# Fitting a nanobody to the helical face of Immunity protein 51

A protein surface that mixes hydrocarbon, amide and charged groups poses a problem of exchange: wherever a binder displaces water, it must offer something in return. Immunity protein 51 from Mycolicibacterium presents such a surface, built mainly from helices, and the binder here is a nanobody of 117 residues.

Target sequence: MDPFDLFEDEDTEYQLILSADDDLPVDDAVDAAGHIPNGHFWTAVARYLIGQNQPALADTIEFDPEAGTFAAYGDRDSLIQLHALMLPAVTDPHTITTLLDAAAAQGDDLFT

Starting nanobody: EVQLVESGGGLVQPGRSLTLSCAASGFTVSDYVTGWYRQAPGKQRELVAAIYGSVTVYADSVKGRFTISRDNAKNSIYLQMNSLRPEDTALYYCAALLPDPPLQLYWGQGTQVTVSS

Structure prediction before any mutation:
């Protein structure tokens, strides 16, 4: 399975979940870049990607992260769009490192 | 230079099929998230289908009717659209999520699909 889980809660409400306590292939790269790869970090990544690529998703997705868990709530179509945006960042160390370098160069402090 | 060139759109009757094609240049389609979005009049652009490695994702409204595929030798992606409905009428865009700038969606010009009863 990809590192995300997609659950139907009640009726048409869905959750996209990433456990930050599980080892991800990118964890060492995130740590080496000076960040803690926790639920708050992945929420910052999600917000950055939404703002960059699909800003309308900010109106349909809510986040409720914990240190051990990234959690996003919304309709299924919104969450599959977010899933597609995040998948390279959570699976490829080069991708997340490049994203963090670009954000730092732009002065984006969402990842501090 | 990144280019995404869609083809295969047209006017079709409900229940018929179309195949959309997207020829990519400037990047290798198998290395990135690629897919199809659509925008109907008065609506926001929405994801139809995406492919990344062996993972495929479909919008609920097209699941079971549409199939995304990739031909790495032709550096192309396709959307097979079966059992077309009037609500599938939209401008269909090929898209890629590329790393420069990091994780930015790039779009083609779009190809119109019109399903007329």
């Amino acid at each position: 399975m990809d590192p995300f889980d997609l659950f139907e809660d009640e009726d048409t409400e869905y959750q996209l979940i990433l456990s930050a306590d599980d080892d991800l292939p990118v964890d060492d790269a995130v740590d080496a870049a000076g960040h803690i790869p926790n639920g708050h970090f992945w929420t910052a990544v999600a917000r950055y990607l939404i703002g960059q690529n699909q800003p309308a998703l900010a109106d349909t997705i809510e986040f409720d992260p914990e240190a051990g868990t990234f959690a996003a709530y919304g309709d299924r179509d919104s969450l599959i769009q977010l899933h597609a945006l995040m998948l390279p960042a959570v699976t490829d160390p080069h991708t997340i490192t490049t994203l963090l370098d670009a954000a730092a160069a732009q002065g984006d402090d969402l990842f501090t | 230079e990144v280019q995404l060139v869609e083809s295969g759109g047209g006017l079709v009757q409900p229940g018929r099929s179309l195949t959309l094609s997207c020829a990519a240049s400037g990047f290798t389609v198998s290395d990135y998230v690629t897919g199809w979005y659509r925008q109907a009049p008065g609506k926001q652009r929405e994801l139809v289908a995406a492919i990344y490695g062996s993972v495929t994702v479909y919008a609920d409204s097209v699941k079971g009717r549409f199939t995304i595929s990739r031909d790495n030798a032709k550096n192309s992606i396709y959307l097979q659209m079966n059992s077309l409905r009037p609500e599938d009428t939209a401008l269909y865009y090929c898209a890629a999520l590329l790393p420069d700038p990091p994780l930015q969606l790039y779009w083609g010009q779009g190809t119109q699909v019109t399903v007329s009863s």

All structures and binding outcomes described here are computed, not measured. Residues are numbered sequentially along each chain, without an antibody numbering scheme.

At the start, the nanobody's third binding loop, CDR3, lies against target residues including Leu49, Asn53, Leu85 and Leu99. CDR2 meets the target's Ile80, Leu87 and Pro88, CDR1 also touches Pro88, and the framework approaches the target's Arg76 and Asp77. Each candidate is a mutant of the incumbent, the best design so far, and is compared with it.

## 1. Leu105Lys

Leu105 in CDR3 rests against the target's Asn53, Gln54 and Leu85, with a backbone hydrogen bond to Asn53. The lysine variant is expected to bind far more weakly than the incumbent. No reliable pose emerges, so the reason is conjecture: a charge may be costly to bury beside Leu85.

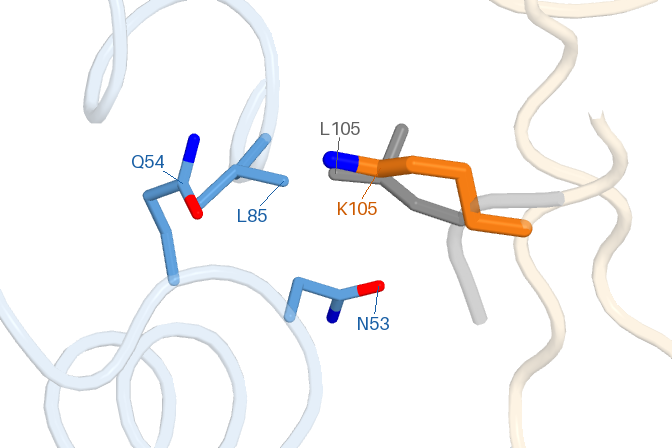
Leu105Lys, with the old side chain in gray, the new one in orange, and target residues Asn53, Gln54 and Leu85 in blue. Dashes in these pictures mark polar contacts in a single prediction; the text goes by what most predictions agree on, which may be fewer bonds.

## 2. Leu97Tyr

Tyrosine replaces Leu97 of CDR3, which touches the target's Leu85 and Pro88. In brief, the prediction is much worse. Tyrosine keeps both partners and adds a hydrogen bond to the Leu85 backbone, while the binder's Leu105 loses target Gln54. The ring may be too bulky here, unsettling the loop despite the added bond.

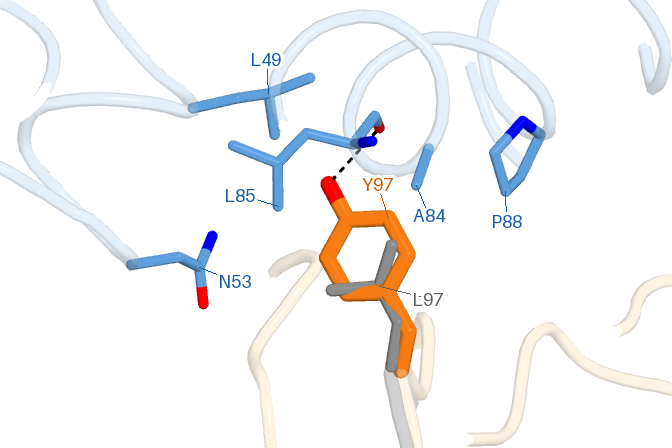
Leu97Tyr among target residues Leu49, Asn53, Ala84, Leu85 and Pro88.

## 3. Tyr52Asn

Tyr52 in CDR2 lies on the target's Leu87 and Pro88. By the model's reckoning, the asparagine variant is a weaker binder than the incumbent. Asn52 touches only Leu87, and the binder's Leu103 loses target Leu99. A small polar amide is probably a poor cover for this nonpolar patch.

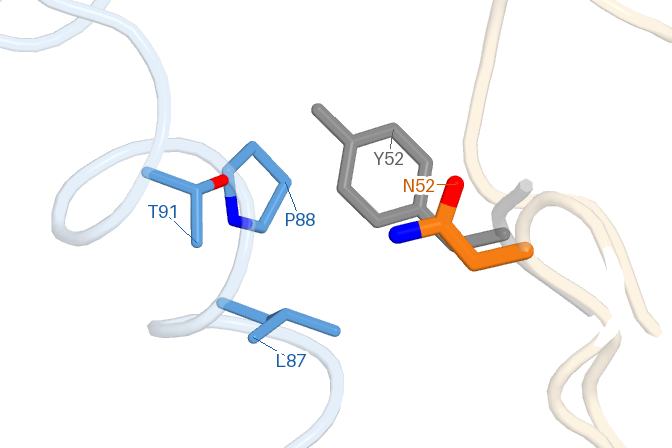
Tyr52Asn beside target residues Leu87, Pro88 and Thr91.

## 4. Leu103Tyr

Leu103 in CDR3 contacts the target's Leu49, Pro88, Thr95 and Leu99, with a backbone hydrogen bond to Asn53. The computed verdict on tyrosine is inconsequential. It trades Leu49 and Pro88 for Thr98 and a hydrogen bond to Thr95, while losses elsewhere include the salt bridge from binder Asp60 to target Arg76. Gains and losses plausibly cancel, and leucine stays.

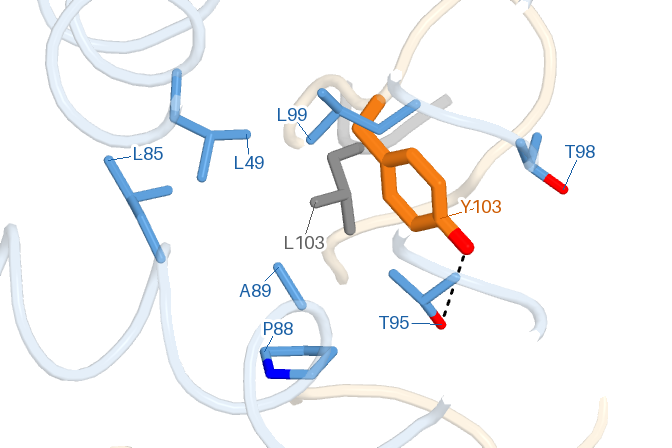
Leu103Tyr with target residues including Leu49, Pro88, Thr95, Thr98 and Leu99.

## 5. Tyr52Met

Methionine replaces the CDR2 ring that covers the target's Leu87 and Pro88. Next to the incumbent, this candidate is predicted to bind about equally well, and it is not adopted. Like asparagine, methionine retains only Leu87, which suggests that the character of the side chain matters more than reaching Pro88.

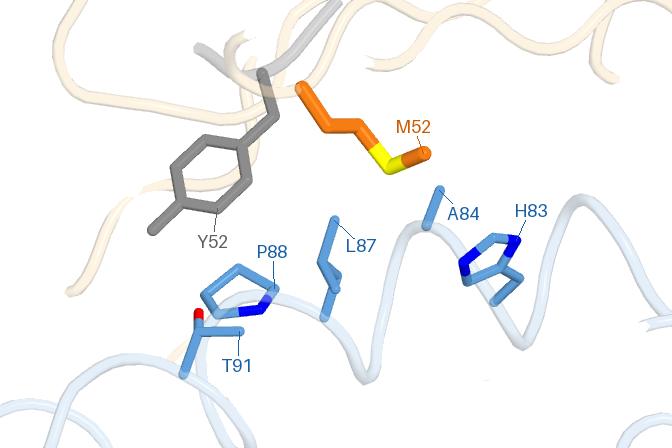
Tyr52Met with target residues His83, Ala84, Leu87, Pro88 and Thr91.

## 6. Val57Ile

Val57 in CDR2 touches the target's Ile80, and isoleucine extends it by one carbon. The variant is predicted to bind more strongly, and it becomes the incumbent. Ile57 now meets the target's His83 and Ala84 instead, while binder Leu47 loses Ile80 and binder Leu105 loses Gln54. The longer branch probably fits more closely against the next turn of the helix.

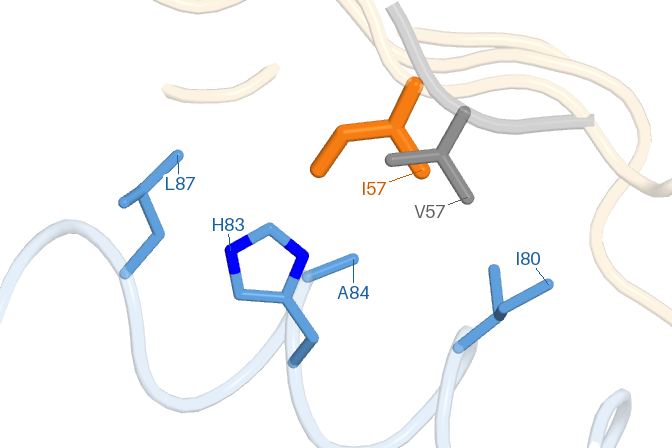
Val57Ile beside target residues Ile80, His83, Ala84 and Leu87.

## 7. Tyr52Thr

With Ile57 in place, threonine replaces Tyr52 over the target's Leu87 and Pro88. The predicted result, put shortly, is far worse. Thr52 only grazes Leu87. Its short side chain, branched at the beta carbon next to the backbone, seems unable to span the gap.

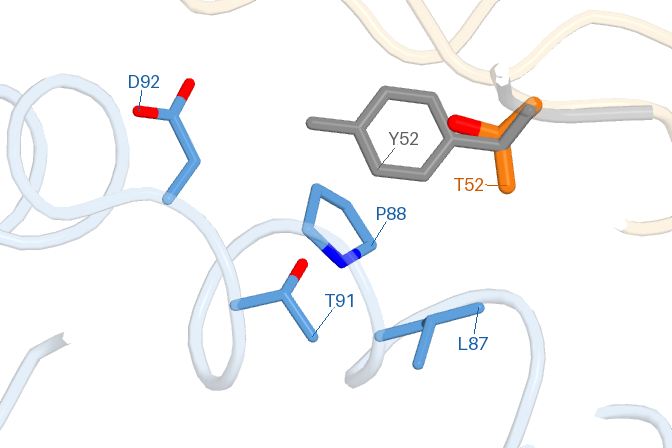
Tyr52Thr with target residues Leu87, Pro88, Thr91 and Asp92.

## 8. Tyr52Asp

The same tyrosine, on target Leu87 and Pro88, becomes aspartate. The model rates this candidate a much weaker binder than the incumbent. Asp52 scarcely reaches Leu87, and added packing by the binder's Leu47 and Leu103 does not compensate. A short carboxylate probably pays heavily for shedding water beside hydrocarbon.

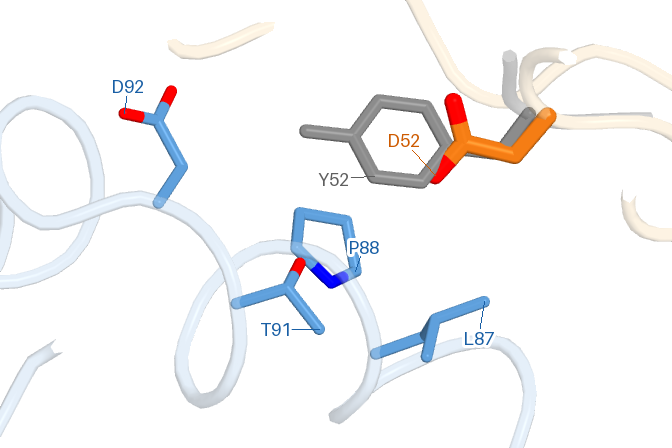
Tyr52Asp with target residues Leu87, Pro88, Thr91 and Asp92.

## 9. Leu103Asp

In the incumbent, Leu103 sits against the target's Leu49, Thr95 and Leu99. The computed verdict on aspartate is strongly detrimental. The backbone hydrogen bond to target Asn53 survives, but the side-chain packing vanishes, and neighboring binder Pro102 also loses Leu99. This part of the target appears to need a sizeable nonpolar partner.

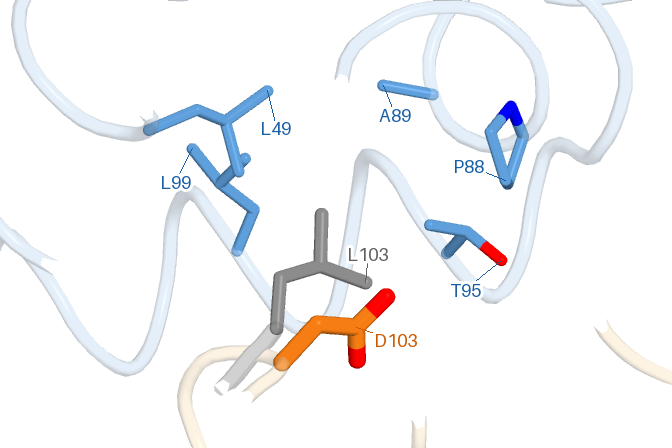
Leu103Asp among target residues Leu49, Pro88, Ala89, Thr95 and Leu99.

## 10. Leu97Lys

Lysine takes the place of Leu97, the CDR3 partner of target Leu85 and Pro88. Next to the incumbent, the variant is expected to bind far worse. It cannot be placed on the target with confidence, so its contacts are unknown. An ammonium group facing these nonpolar residues is a plausible cause.

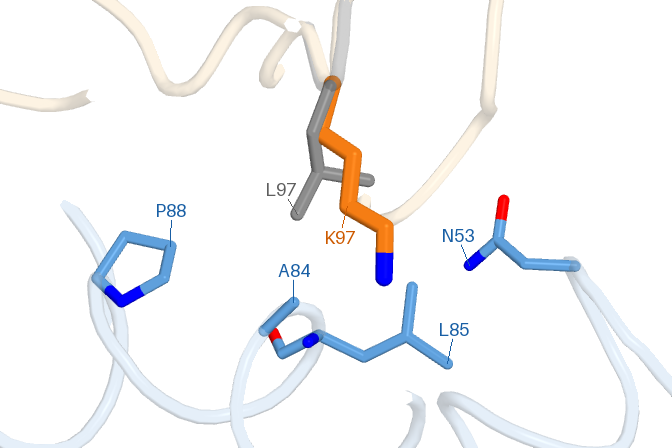
Leu97Lys laid onto the earlier design's pose, with target residues Asn53, Ala84, Leu85 and Pro88.

## 11. Tyr52Leu

This mutation sets an aliphatic chain where Tyr52 meets the target's Leu87 and Pro88. Binding is expected to be on par with the incumbent, which stays. Leu52 keeps Leu87, while binder Leu47 and Ile57 gain target Ile80 and binder Val55 gains target Asp2. Leucine seems to supply enough nonpolar surface without a ring.

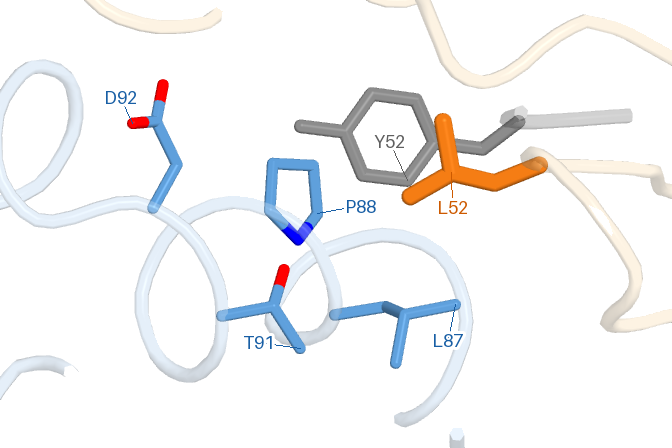
Tyr52Leu beside target residues Leu87, Pro88, Thr91 and Asp92.

## 12. Tyr52His

Histidine offers a smaller ring in place of Tyr52 on target Leu87 and Pro88. In a word, the prediction is neutral, and tyrosine remains. His52 holds Leu87, with the same gains elsewhere as for leucine, though the binder's Asp60 loses its salt bridge. A flat ring may cover Leu87 adequately despite its polarity.

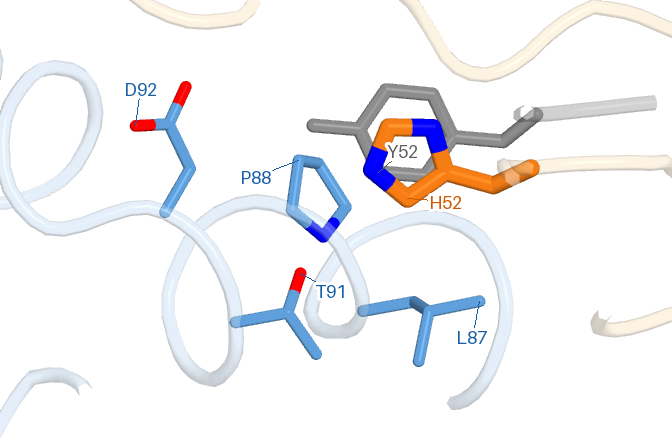
Tyr52His beside target residues Leu87, Pro88, Thr91 and Asp92.

## 13. Leu103Met

Unbranched methionine replaces Leu103, which contacts the target's Leu49, Thr95 and Leu99. By the model's reckoning this is a stronger binder, and Met103 joins Ile57 in the incumbent. It keeps Leu49 and Thr95 and exchanges Leu99 for Pro88 and Ala89. The binder's Gln104 also gains packing against target Gln52 and a hydrogen bond to Asn53. Flexibility probably lets methionine settle more snugly between the helices.

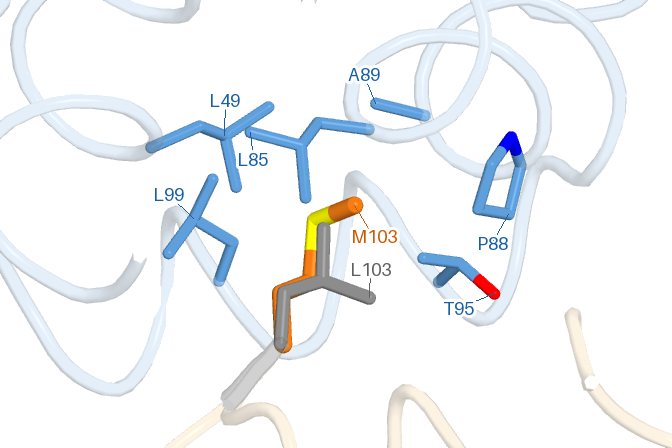
Leu103Met with target residues including Leu49, Pro88, Ala89, Thr95 and Leu99.

## 14. Leu97Val

Valine shortens Leu97, which rests on the target's Leu85 and Pro88. The modelled effect is inconsequential, so leucine is retained. Val97 merely brushes Leu85, but packing appears elsewhere, including binder Tyr37 on target Gln81. The position apparently tolerates a smaller aliphatic group more readily than bulk or charge.

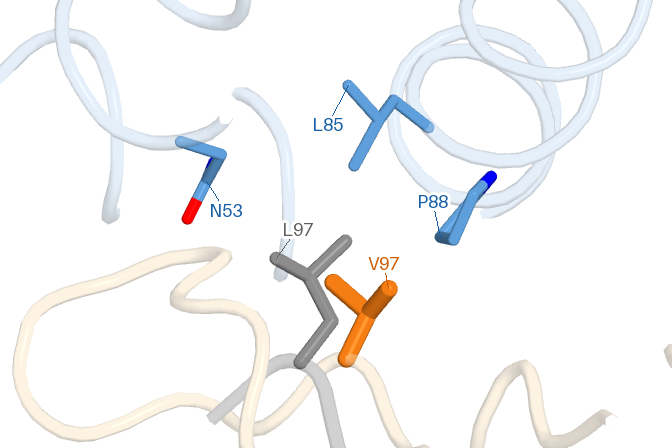
Leu97Val with target residues Asn53, Leu85 and Pro88.

## 15. Tyr52Ile

Isoleucine replaces Tyr52 against the target's Leu87 and Pro88. Compared with the incumbent, the candidate is predicted to bind far worse. There is no trustworthy pose to explain why. Since leucine is tolerated and threonine is not, beta branching may be the liability, although those candidates lack Met103.

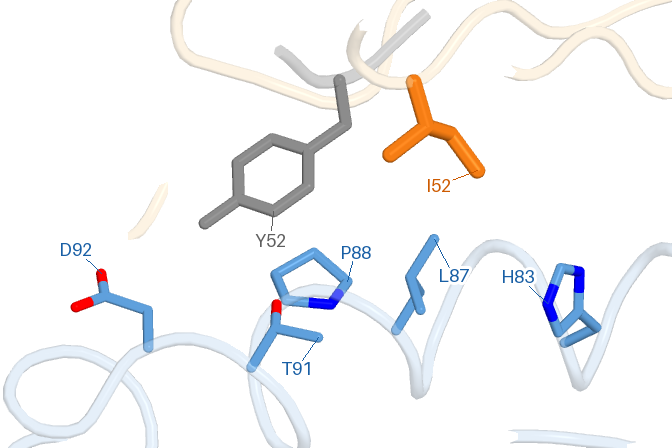
Tyr52Ile with target residues His83, Leu87, Pro88, Thr91 and Asp92.

## 16. Gln104Leu

Gln104 in CDR3 hydrogen-bonds to the target's Gln52 and Asn53 and leans on Gln52. The leucine variant is expected to match the incumbent in binding, and it is not carried forward. Leu104 keeps the packing but forfeits the hydrogen bonds. These may be worth little in competition with water, or new contacts with target Ile80 and Asp2 may offset them.

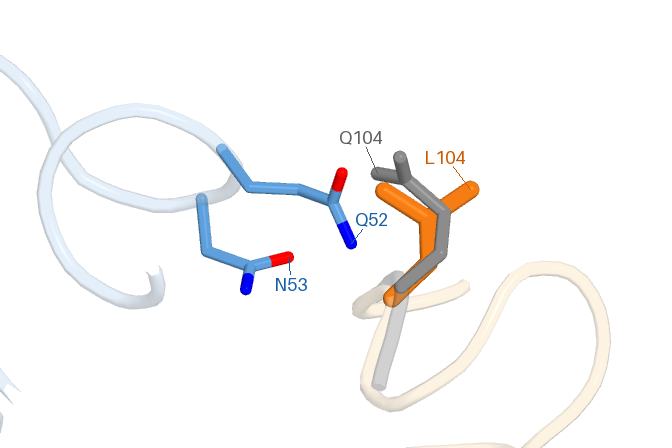
Gln104Leu beside target residues Gln52 and Asn53.

## 17. Gly53Arg

Gly53 in CDR2 has no consistent contact with the target, and arginine adds a long cationic chain. In a word, the prediction is better, and this candidate becomes the incumbent. Arg53 only skims the target's Thr91 and Asp92, while binder Tyr37, Leu47 and Val55 gain target Gln81, Ile80 and Asp2, respectively. Attraction to Asp92 may help, but such faint contact does not settle the cause.

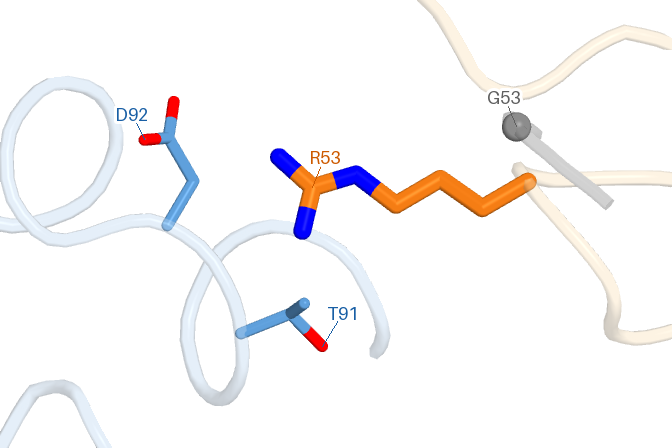
Gly53Arg with target residues Thr91 and Asp92.

## 18. Met103Phe

Met103 now touches the target's Leu49, Pro88, Ala89, Thr95 and Leu99. The model finds the phenylalanine variant about as good a binder as the incumbent, so methionine stays. The ring trades Pro88 and Ala89 for Tyr48 and Thr98. Binder Arg53 gains a salt bridge to target Asp92, but binder Pro102 loses Thr98 and Leu99. The ring seems to redistribute contact without improving it.

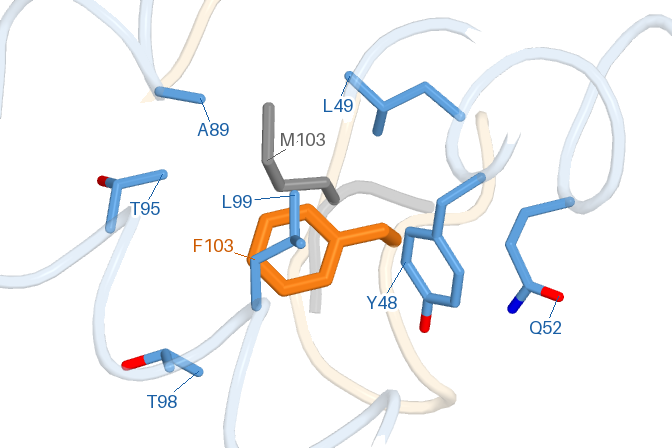
Met103Phe with target residues including Tyr48, Leu49, Thr95, Thr98 and Leu99.

## 19. Pro102Trp

Pro102 in CDR3 lies on the target's Thr98, Leu99 and Ala102, with a backbone hydrogen bond to Gln52. The computed verdict on tryptophan is inconsequential, and proline is kept. Trp102 reaches the target's Ala102, Ala105 and Gln106, and the backbone bond moves to Tyr48, while binder Leu97 and Met103 lose Pro88. Contact gained at the rim probably balances contact lost at the center.

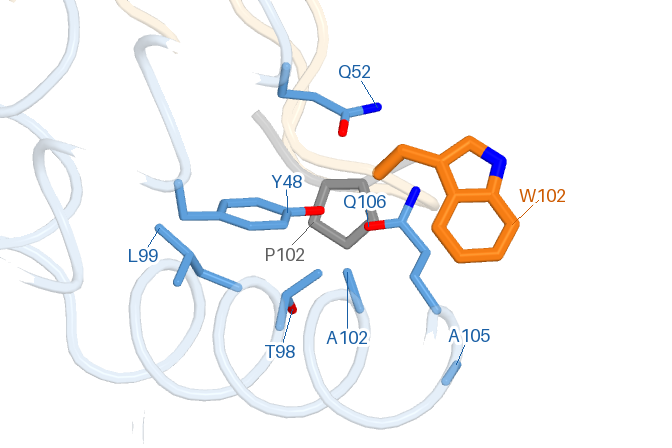
Pro102Trp with target residues including Tyr48, Thr98, Ala102, Ala105 and Gln106.

## What the target asks of a binder

The best design combines Gly53Arg, Val57Ile and Leu103Met. It is predicted to bind far better than the starting nanobody, and its interface is modelled with confidence.

Final nanobody: EVQLVESGGGLVQPGRSLTLSCAASGFTVSDYVTGWYRQAPGKQRELVAAIYRSVTIYADSVKGRFTISRDNAKNSIYLQMNSLRPEDTALYYCAALLPDPPMQLYWGQGTQVTVSS

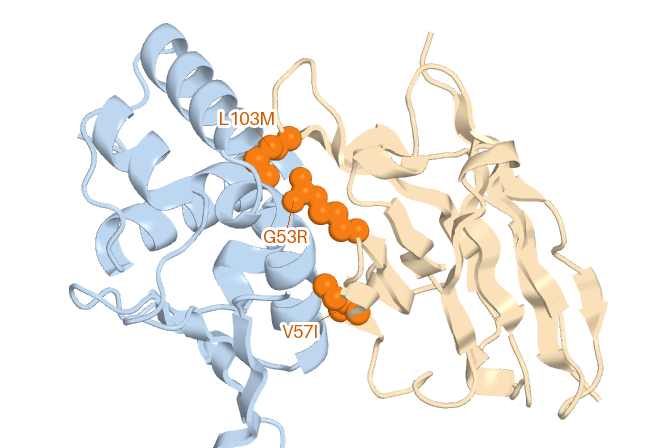
The whole final complex, with the target in pale blue, the binder in pale orange, and the side chains from Gly53Arg, Val57Ile and Leu103Met as orange spheres.

The predictions favor well-fitted nonpolar cover for the target's helices, accompanied by backbone hydrogen bonds from CDR3 to target Gln52 and Asn53. Binder position 103 does best with methionine or phenylalanine against target Leu49, Thr95 and Leu99. Beside target Leu85, binder position 97 suits leucine or valine, and 105 prefers leucine to lysine, the only alternative tried. Binder positions 102 and 104 accept tryptophan and leucine, respectively, without gain.

In CDR2, the predictions favor isoleucine at 57, against target Ile80, His83 and Ala84, and arginine at 53, near target Asp92, though no steady salt bridge is established in the best design. Binder position 52 needs to cover target Leu87, for which tyrosine, methionine, leucine and histidine serve comparably.

The predictions argue against lysine at binder positions 97 and 105, aspartate at 103, tyrosine at 97, and short polar or beta-branched side chains at 52. Charge appears better placed at the rim than on the nonpolar center, where shape seems to matter as much as hydrophobicity.